# Side-chain changes in a minibinder against a cytosolic iron-sulfur protein assembly factor

The target is a cytosolic iron-sulfur protein assembly factor from Digenea, possibly a single domain of it.

Target sequence: MICVRELQKLRGSNRRLWTLSWNHKGSVLVSGGEDRIIKSWAKCDDESWVNSFSLPEAHKRSIRCITWSPCGNFIASASFDGTVAIWKVFKEASGHEMEALVTLEGHTSEVKCVAWCPSGHLIATCGRDKSVWLWEFDDEEDVQCVSVLQPHSQDVKSVAWHPDGEVSTLGSGFYKL

Starting binder: GRLVVSVDVGGVEYRVEVDDDEENLIVIVEATPDDNDETDEFAFVVNPNDDEITSIDAATNRPFTATIEVD

The predicted pose of the binder on its target:
């Protein structure tokens, strides 16, 4: 017999929410949207979910896509301000906090999607400028662009990685929605 | 009125009702498979004004689908 229950409804914004992402452990949920705030939600001892951290003005415009790195130590946020921000996440006694690590600049218009490859060493970003950018995220937490693809079509709305991960990333895993 | 969100994960359907005058709602659902005591957790964003799910994610990497019905 399967038990299904709604645990909670969360209202953290008066503006449209665009995106959410669970960390790999399922212990922290992050959200983003038109209010340009990154919020995290964590489960308390009584099984209730609470807002554990709010980062106001994380971007200058709407946050369109937010996603956890595979290891759970970083978050990437893509914004209509044309940037992608990488945040380092660390645990405190009162919950998780996040700190700006780097801002990825290069897109000339709204960024609509960001995705980590399965190994966490590559990040793909895409948006209204019709480009897909590949960024290398190394073991020293440095990030640099390693490729830009410009398919001749409309806006690139989404990017995803093939499950084969880093070895096959340049030959697989990109598609347009 | 209200919206009914149906999420199918690995052949298990979860249904939750959302009041259509509530905006920008994050809904967390827990499902416990029979006899395993393991739980699955889902979170999805419902923007009722758009009649669609803007974002959905599961704490597991199992494939899933979701639909919205207007009640």

All structures and binding changes described here are computed predictions, not experimental observations.

## Step 1: V16E + D34M

Binder V16 grazes target E6, while binder D34, in a loop, lies against target M1 and hydrogen-bonds to its backbone. As a result of V16E + D34M, predicted affinity is neither gained nor lost, and the starting design remains the baseline, the best design so far.

E16 stays peripheral. M34 gives up a hydrogen bond but keeps the main-chain link to target M1 and reaches target C3, perhaps an even trade.

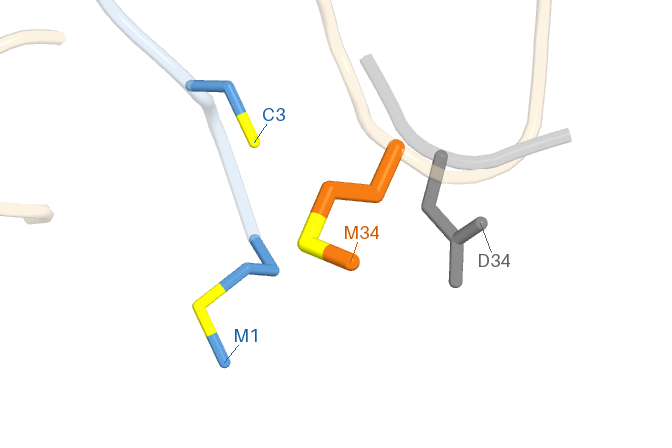
D34M near target M1 and C3, with the old binder laid onto the new pose; in close-ups the old side chain is gray, the new one orange and target residues blue. Dashes in these pictures mark polar contacts in a single prediction; a bond that most other predictions lack is treated as absent in the text.

## Step 2: V29D + A58R

Binder V29, in the third strand, lightly brushes the target from V4 to L7, and binder A58 skims target W22. Our model estimates that V29D + A58R diminishes binding, so the baseline stands.

No reliable pose emerges to show new contacts. Aspartate favors strands poorly and arginine needs far more room than alanine, so either could be responsible.

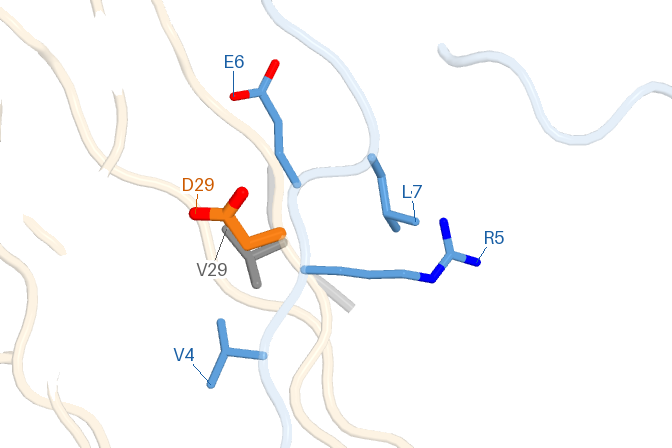
V29D beside target V4, R5, E6 and L7.

## Step 3: V27A + A43V

Binder V27 rests against target E6, and binder A43 sits among target L20, W22 and L29. Once V27A + A43V is introduced, the predicted interaction weakens, and the pair is dropped.

The complex is again too uncertain to read. A branched valine may crowd the hydrophobic site at position 43, or trimming position 27 may remove useful packing.

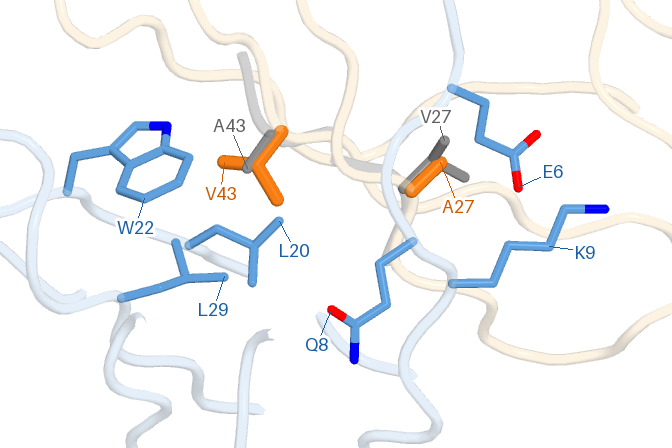
A43V and V27A with target E6, Q8, K9, L20, W22 and L29.

## Step 4: E22D + I56G

Binder loop residue E22 forms a salt bridge with target R11, and binder I56 has only marginal contact with target L20. Per the model, binding after E22D + I56G moves neither up nor down, leaving the baseline in place.

The shorter D22 loses the bridge, G56 stays marginal, and binder N24 gains main-chain hydrogen bonds to target G12 and S13. The bridge may be dispensable, or the new bonds may compensate.

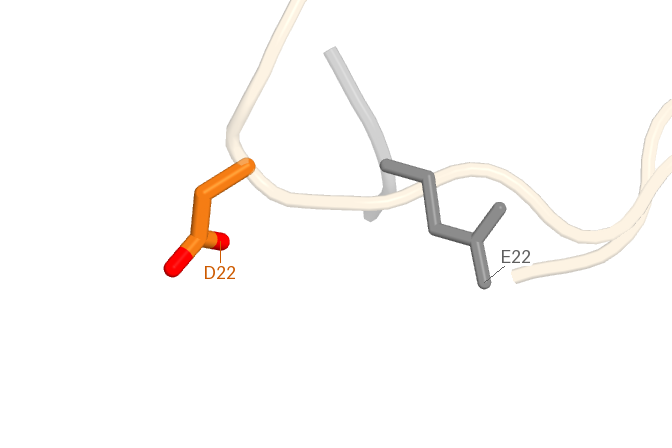
E22D, with the old binder laid onto the new pose and no target residue near enough to draw.

## Step 5: L25I + N61Y

Binder L25 lies against target K9 and R11, whereas binder N61 has no lasting partner. L25I + N61Y is predicted to have no real effect on binding and is not kept.

I25 retains only target K9, and Y61 finds no partner either. Binder E23 now pairs with target R11, suggesting that neighboring residues can make up for lost contacts along this edge.

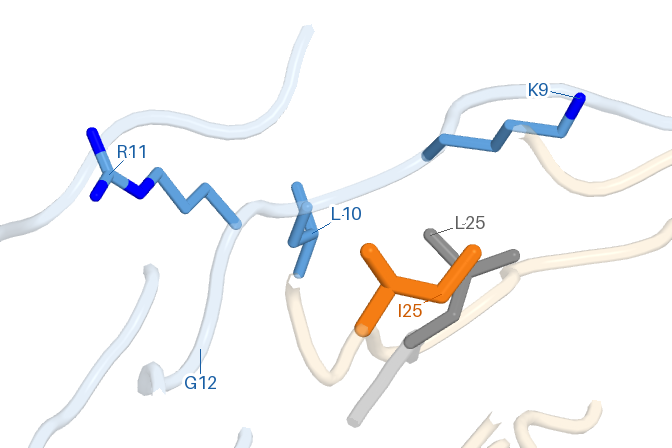
L25I with target K9, L10, R11 and G12.

## Step 6: N24E + D34W

Binder N24 leans on target R15 and hydrogen-bonds to its backbone, and binder D34 holds target M1. With N24E + D34W, computed affinity stays about level, and the baseline is unchanged.

E24 shifts to target R16 and L17, while W34 keeps the main-chain bond to target M1. Position 34 has now tolerated very different side chains, probably because that bond needs none in particular.

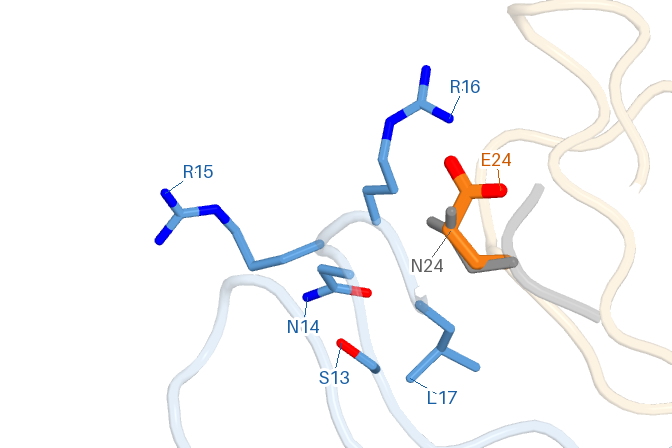
N24E beside target S13, N14, R15, R16 and L17.

## Step 7: F42H + N47T

In the binder's fourth strand, F42 just reaches target W22, and N47 grazes target R16 and L17. Our model estimates that F42H + N47T leaves binding essentially unchanged, so neither change is adopted.

H42 remains at the fringe of target W22, and T47 brushes only target R16. Such glancing contacts probably contribute little in either form.

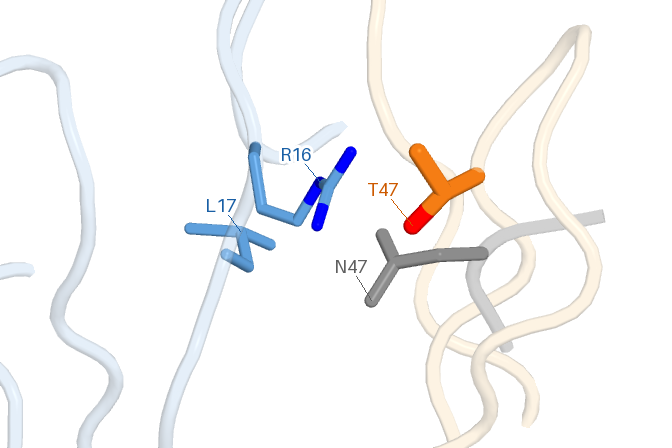
N47T near target R16 and L17.

## Step 8: E41L + V45I

Binder E41 lies against target W22 and forms a salt bridge with target K43; binder V45 meets target L17 and L20. Once E41L + V45I is introduced, the predicted interaction strengthens, and this design becomes the baseline.

L41 gives up the bridge but touches both W22 and W49 of the target, while I45 spreads across target L17, W18, T19 and L20. Fuller nonpolar coverage of this hydrophobic surface is the likely reason, though the two contributions cannot be separated.

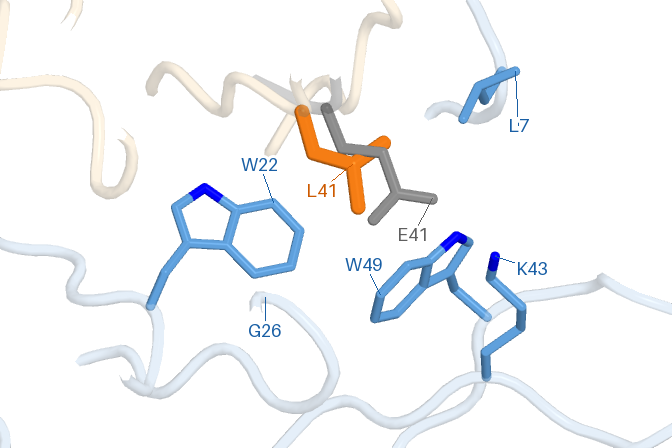
E41L with target L7, W22, G26, K43 and W49.

## Step 9: E22D + S55A

In the new baseline, neither binder E22 nor binder S55 holds a persistent target contact. Per the model, binding after E22D + S55A moves upward, and both changes are carried forward.

D22 remains unengaged, A55 lightly meets target W18, T19 and L20, and binder T54 settles against target W18. A methyl group may suit this largely nonpolar spot better than a hydroxyl. The neutral result with E22D in step 4 hints that alanine matters more, without isolating it.

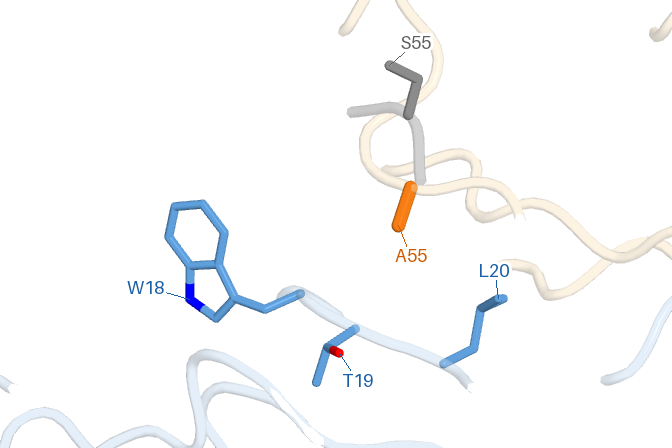
S55A beside target W18, T19 and L20.

## Step 10: Y14V + P33D

Binder Y14 covers target I2 and V4, and binder P33 has no stable partner. Y14V + P33D has no appreciable effect on predicted binding, so the baseline stays.

V14 keeps target V4, D33 picks up target I2, and binder V9 and V12 close in on target V4. Several side chains seem able to share the covering of this patch.

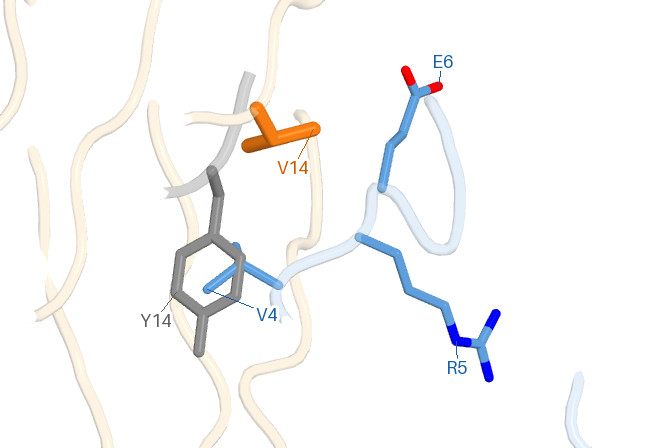
Y14V near target V4, R5 and E6, with the old binder laid onto the new pose.

## Step 11: N47R + A59T

Binder N47 now contacts target R16 and hydrogen-bonds to the backbone of target L17, while binder A59 rests on target W22. As a result of N47R + A59T, affinity is expected neither to rise nor to fall, and the pair is set aside.

R47 loses the hydrogen bond and brings a positive charge close to target R16. T59 keeps the tryptophan contact. Both changes may be harmless, or repulsion may mask a benefit from threonine.

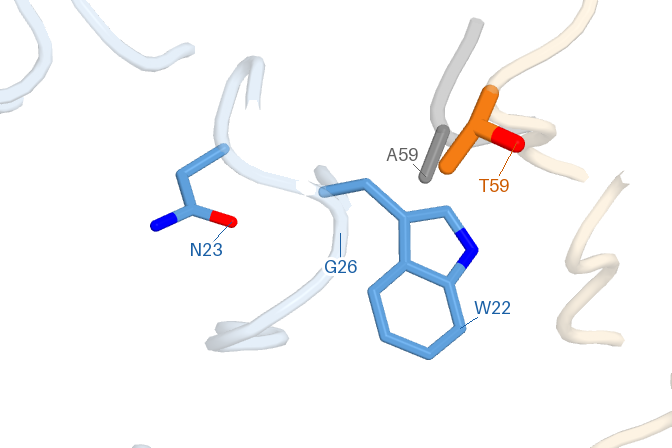
A59T with target W22, N23 and G26.

## Step 12: I26F + D57W

Binder I26 pairs with the backbone of target L10 and nestles among target L10, L17 and W41. Binder D57 lies along target S21 and W22, hydrogen-bonding to the latter. Our model estimates that I26F + D57W diminishes binding, and the baseline is retained.

F26 extends to target G12, L20 and L29, while W57 moves to target T19 and L20 and abandons the bonds to target W22. Losing that polar anchor, or overfilling the site at position 26, could outweigh the broader contact.

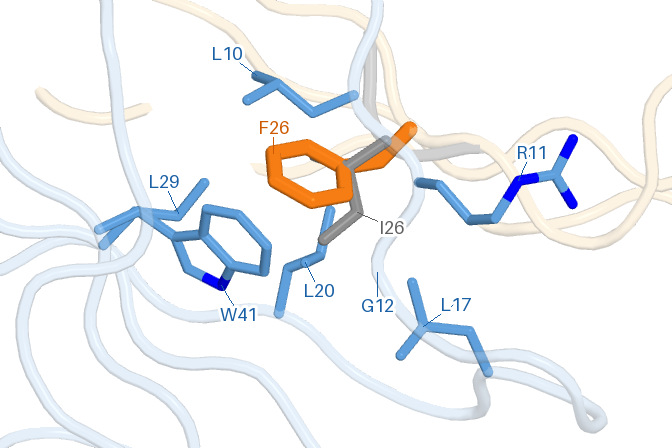
I26F among target L10, R11, G12, L17, L20, L29 and W41.

## Step 13: A58G + N61D

Binder A58 skims target W22, and binder N61 now grazes target H24. Once A58G + N61D is introduced, the modelled interaction strengthens, giving a new baseline.

G58 and D61 make the same faint contacts, which do not explain the gain. Glycine might ease the turn out of the fifth strand, consistent with the poorer result when arginine occupied position 58, but neither was tried alone.

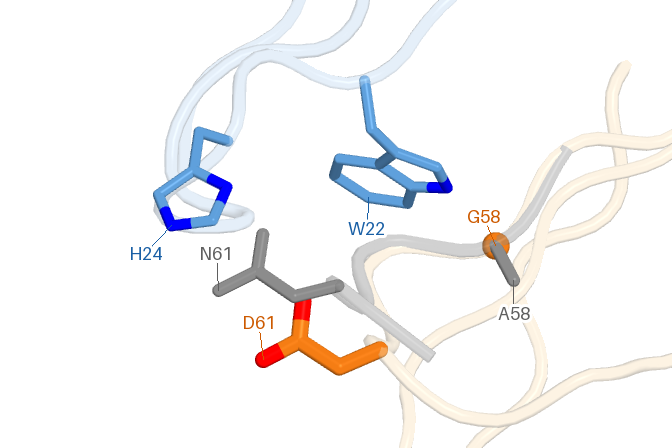
A58G and N61D near target W22 and H24.

## Step 14: E23R + F42Y

Binder E23 lies against target R11 in a salt bridge, and binder F42 remains at the edge of target W22. Per the model, binding after E23R + F42Y moves downward, so the changes are discarded.

R23 only brushes target S13, binder D21 loses its bridges to target K9 and R11, and Y42 stays peripheral. Charge reversal beside this basic stretch is the likelier cause, since position 42 tolerated histidine earlier.

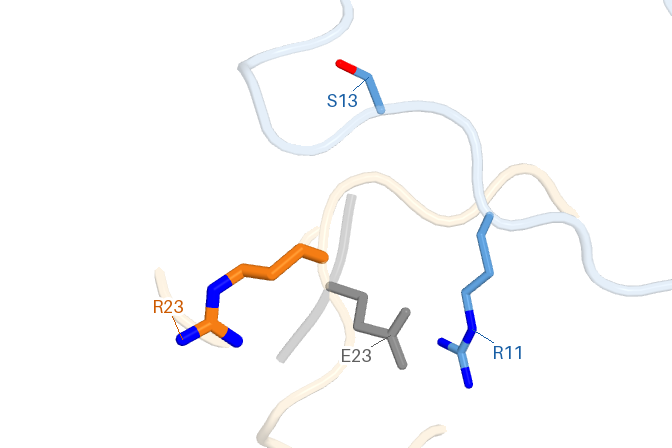
E23R near target R11 and S13.

## Step 15: V18T + A55S

Binder V18 grazes target E6 and K9, and binder A55 lightly meets target W18, T19 and L20. V18T + A55S is predicted to weaken binding, and the baseline holds.

T18 brushes only target K9, while S55 lies against target T19. Together with step 9, this suggests that position 55 prefers alanine to serine, although the added polarity at position 18 may also cost something.

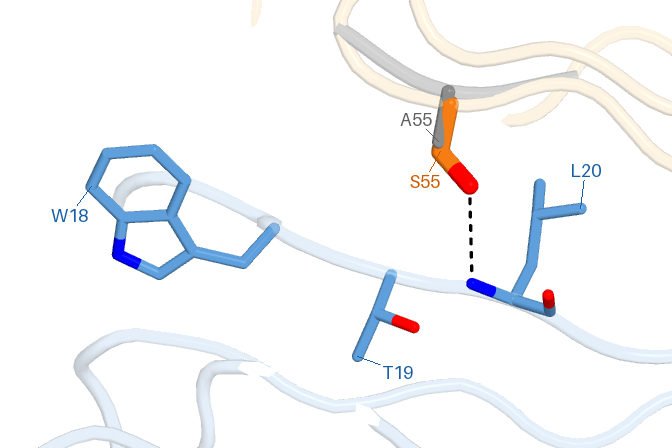
A55S beside target W18, T19 and L20.

## Step 16: D50Y + A59T

Binder loop residue D50 forms a salt bridge with target R16, and binder A59 rests on target W22. As a result of D50Y + A59T, predicted affinity is gained, and the baseline takes on both changes.

Y50 replaces the bridge with packing against target R16, and T59 touches target G26 as well as W22. An aromatic ring can pair favorably with arginine, which may explain the gain. A59T brought no net benefit alongside N47R, so its share is uncertain.

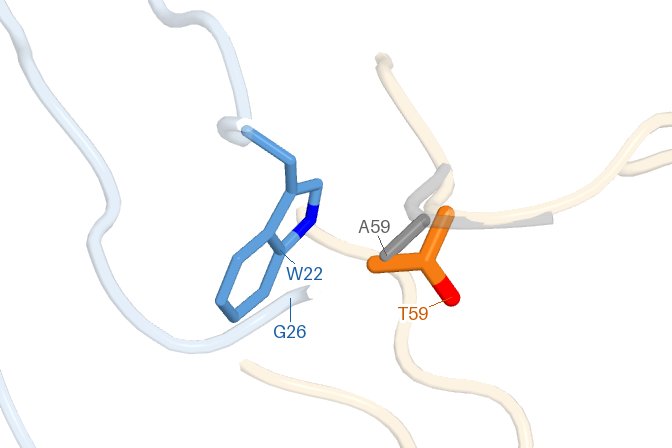
A59T with target W22 and G26.

## Step 17: L25Y + A43F

Binder L25 lies against target R11, and binder A43 fits against target W22 and L29. Our model estimates that L25Y + A43F greatly diminishes binding, and the pair is rejected.

Y25 adds target K9 and F43 adds target L20, but binder N24 loses its hydrogen bonds to target G12 and S13. The ring at position 43 may wedge the partners out of alignment. That would fit the loss with valine in step 3, though both substitutions came with a second change.

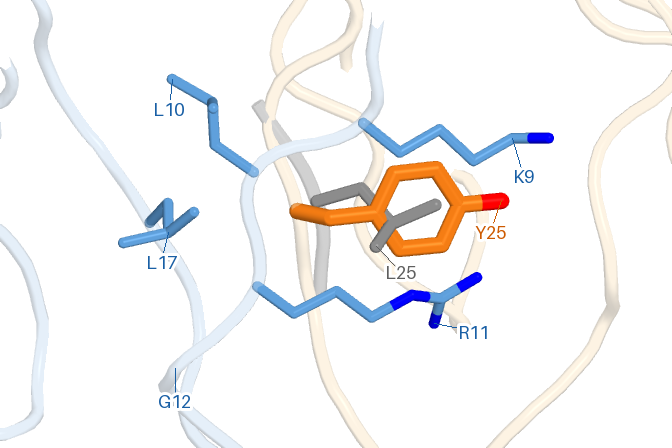
L25Y with target K9, L10, R11, G12 and L17.

## The resulting design

The best design is the baseline from step 16, carrying E22D + E41L + V45I + D50Y + S55A + A58G + A59T + N61D. It is predicted to bind far better than the starting design, with a confidently modelled interface.

Final binder: GRLVVSVDVGGVEYRVEVDDDDENLIVIVEATPDDNDETDLFAFIVNPNYDEITAIDGTTDRPFTATIEVD

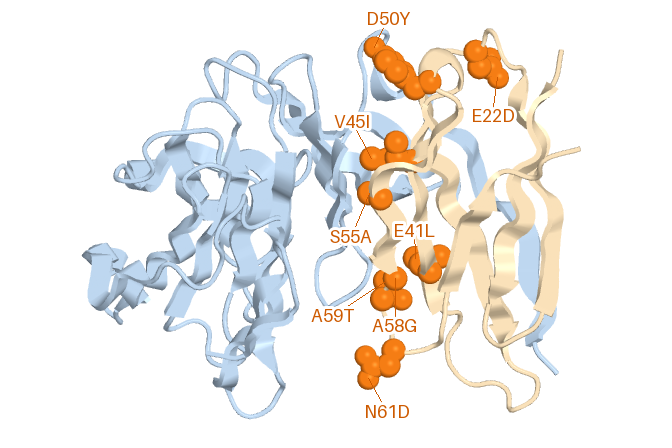
The whole final complex, with the target pale blue, the binder pale orange and side chains that differ from the start as orange spheres.

## What this target wants from a binder

The predictions favor a strand that pairs with the target's N-terminal segment, through main-chain hydrogen bonds from binder positions 24, 26, 28, 30, 32 and 34. Binder I26 and I28 supply aliphatic packing against target L7, L10, W41 and W49, and binder E30 complements target R5.

Across target L17, L20, W22 and L29, the modelled preference is for nonpolar side chains of fitted size: leucine at binder position 41, isoleucine at 45, and alanine at 43 and 55. The favored polar features are an acid at binder position 23 for target R11 and an aspartate at 57 bonding to target W22. Tyrosine at binder position 50 appears to suit target R16, and glycine at 58, threonine at 59 and aspartate at 61 accompany predicted gains. Position 34 is permissive.

The predictions disfavor designs with added bulk at binder position 43, aromatics at both 26 and 57, a positive charge at 23, or aspartate at 29 together with arginine at 58. Because changes came in pairs, these individual preferences remain inferences.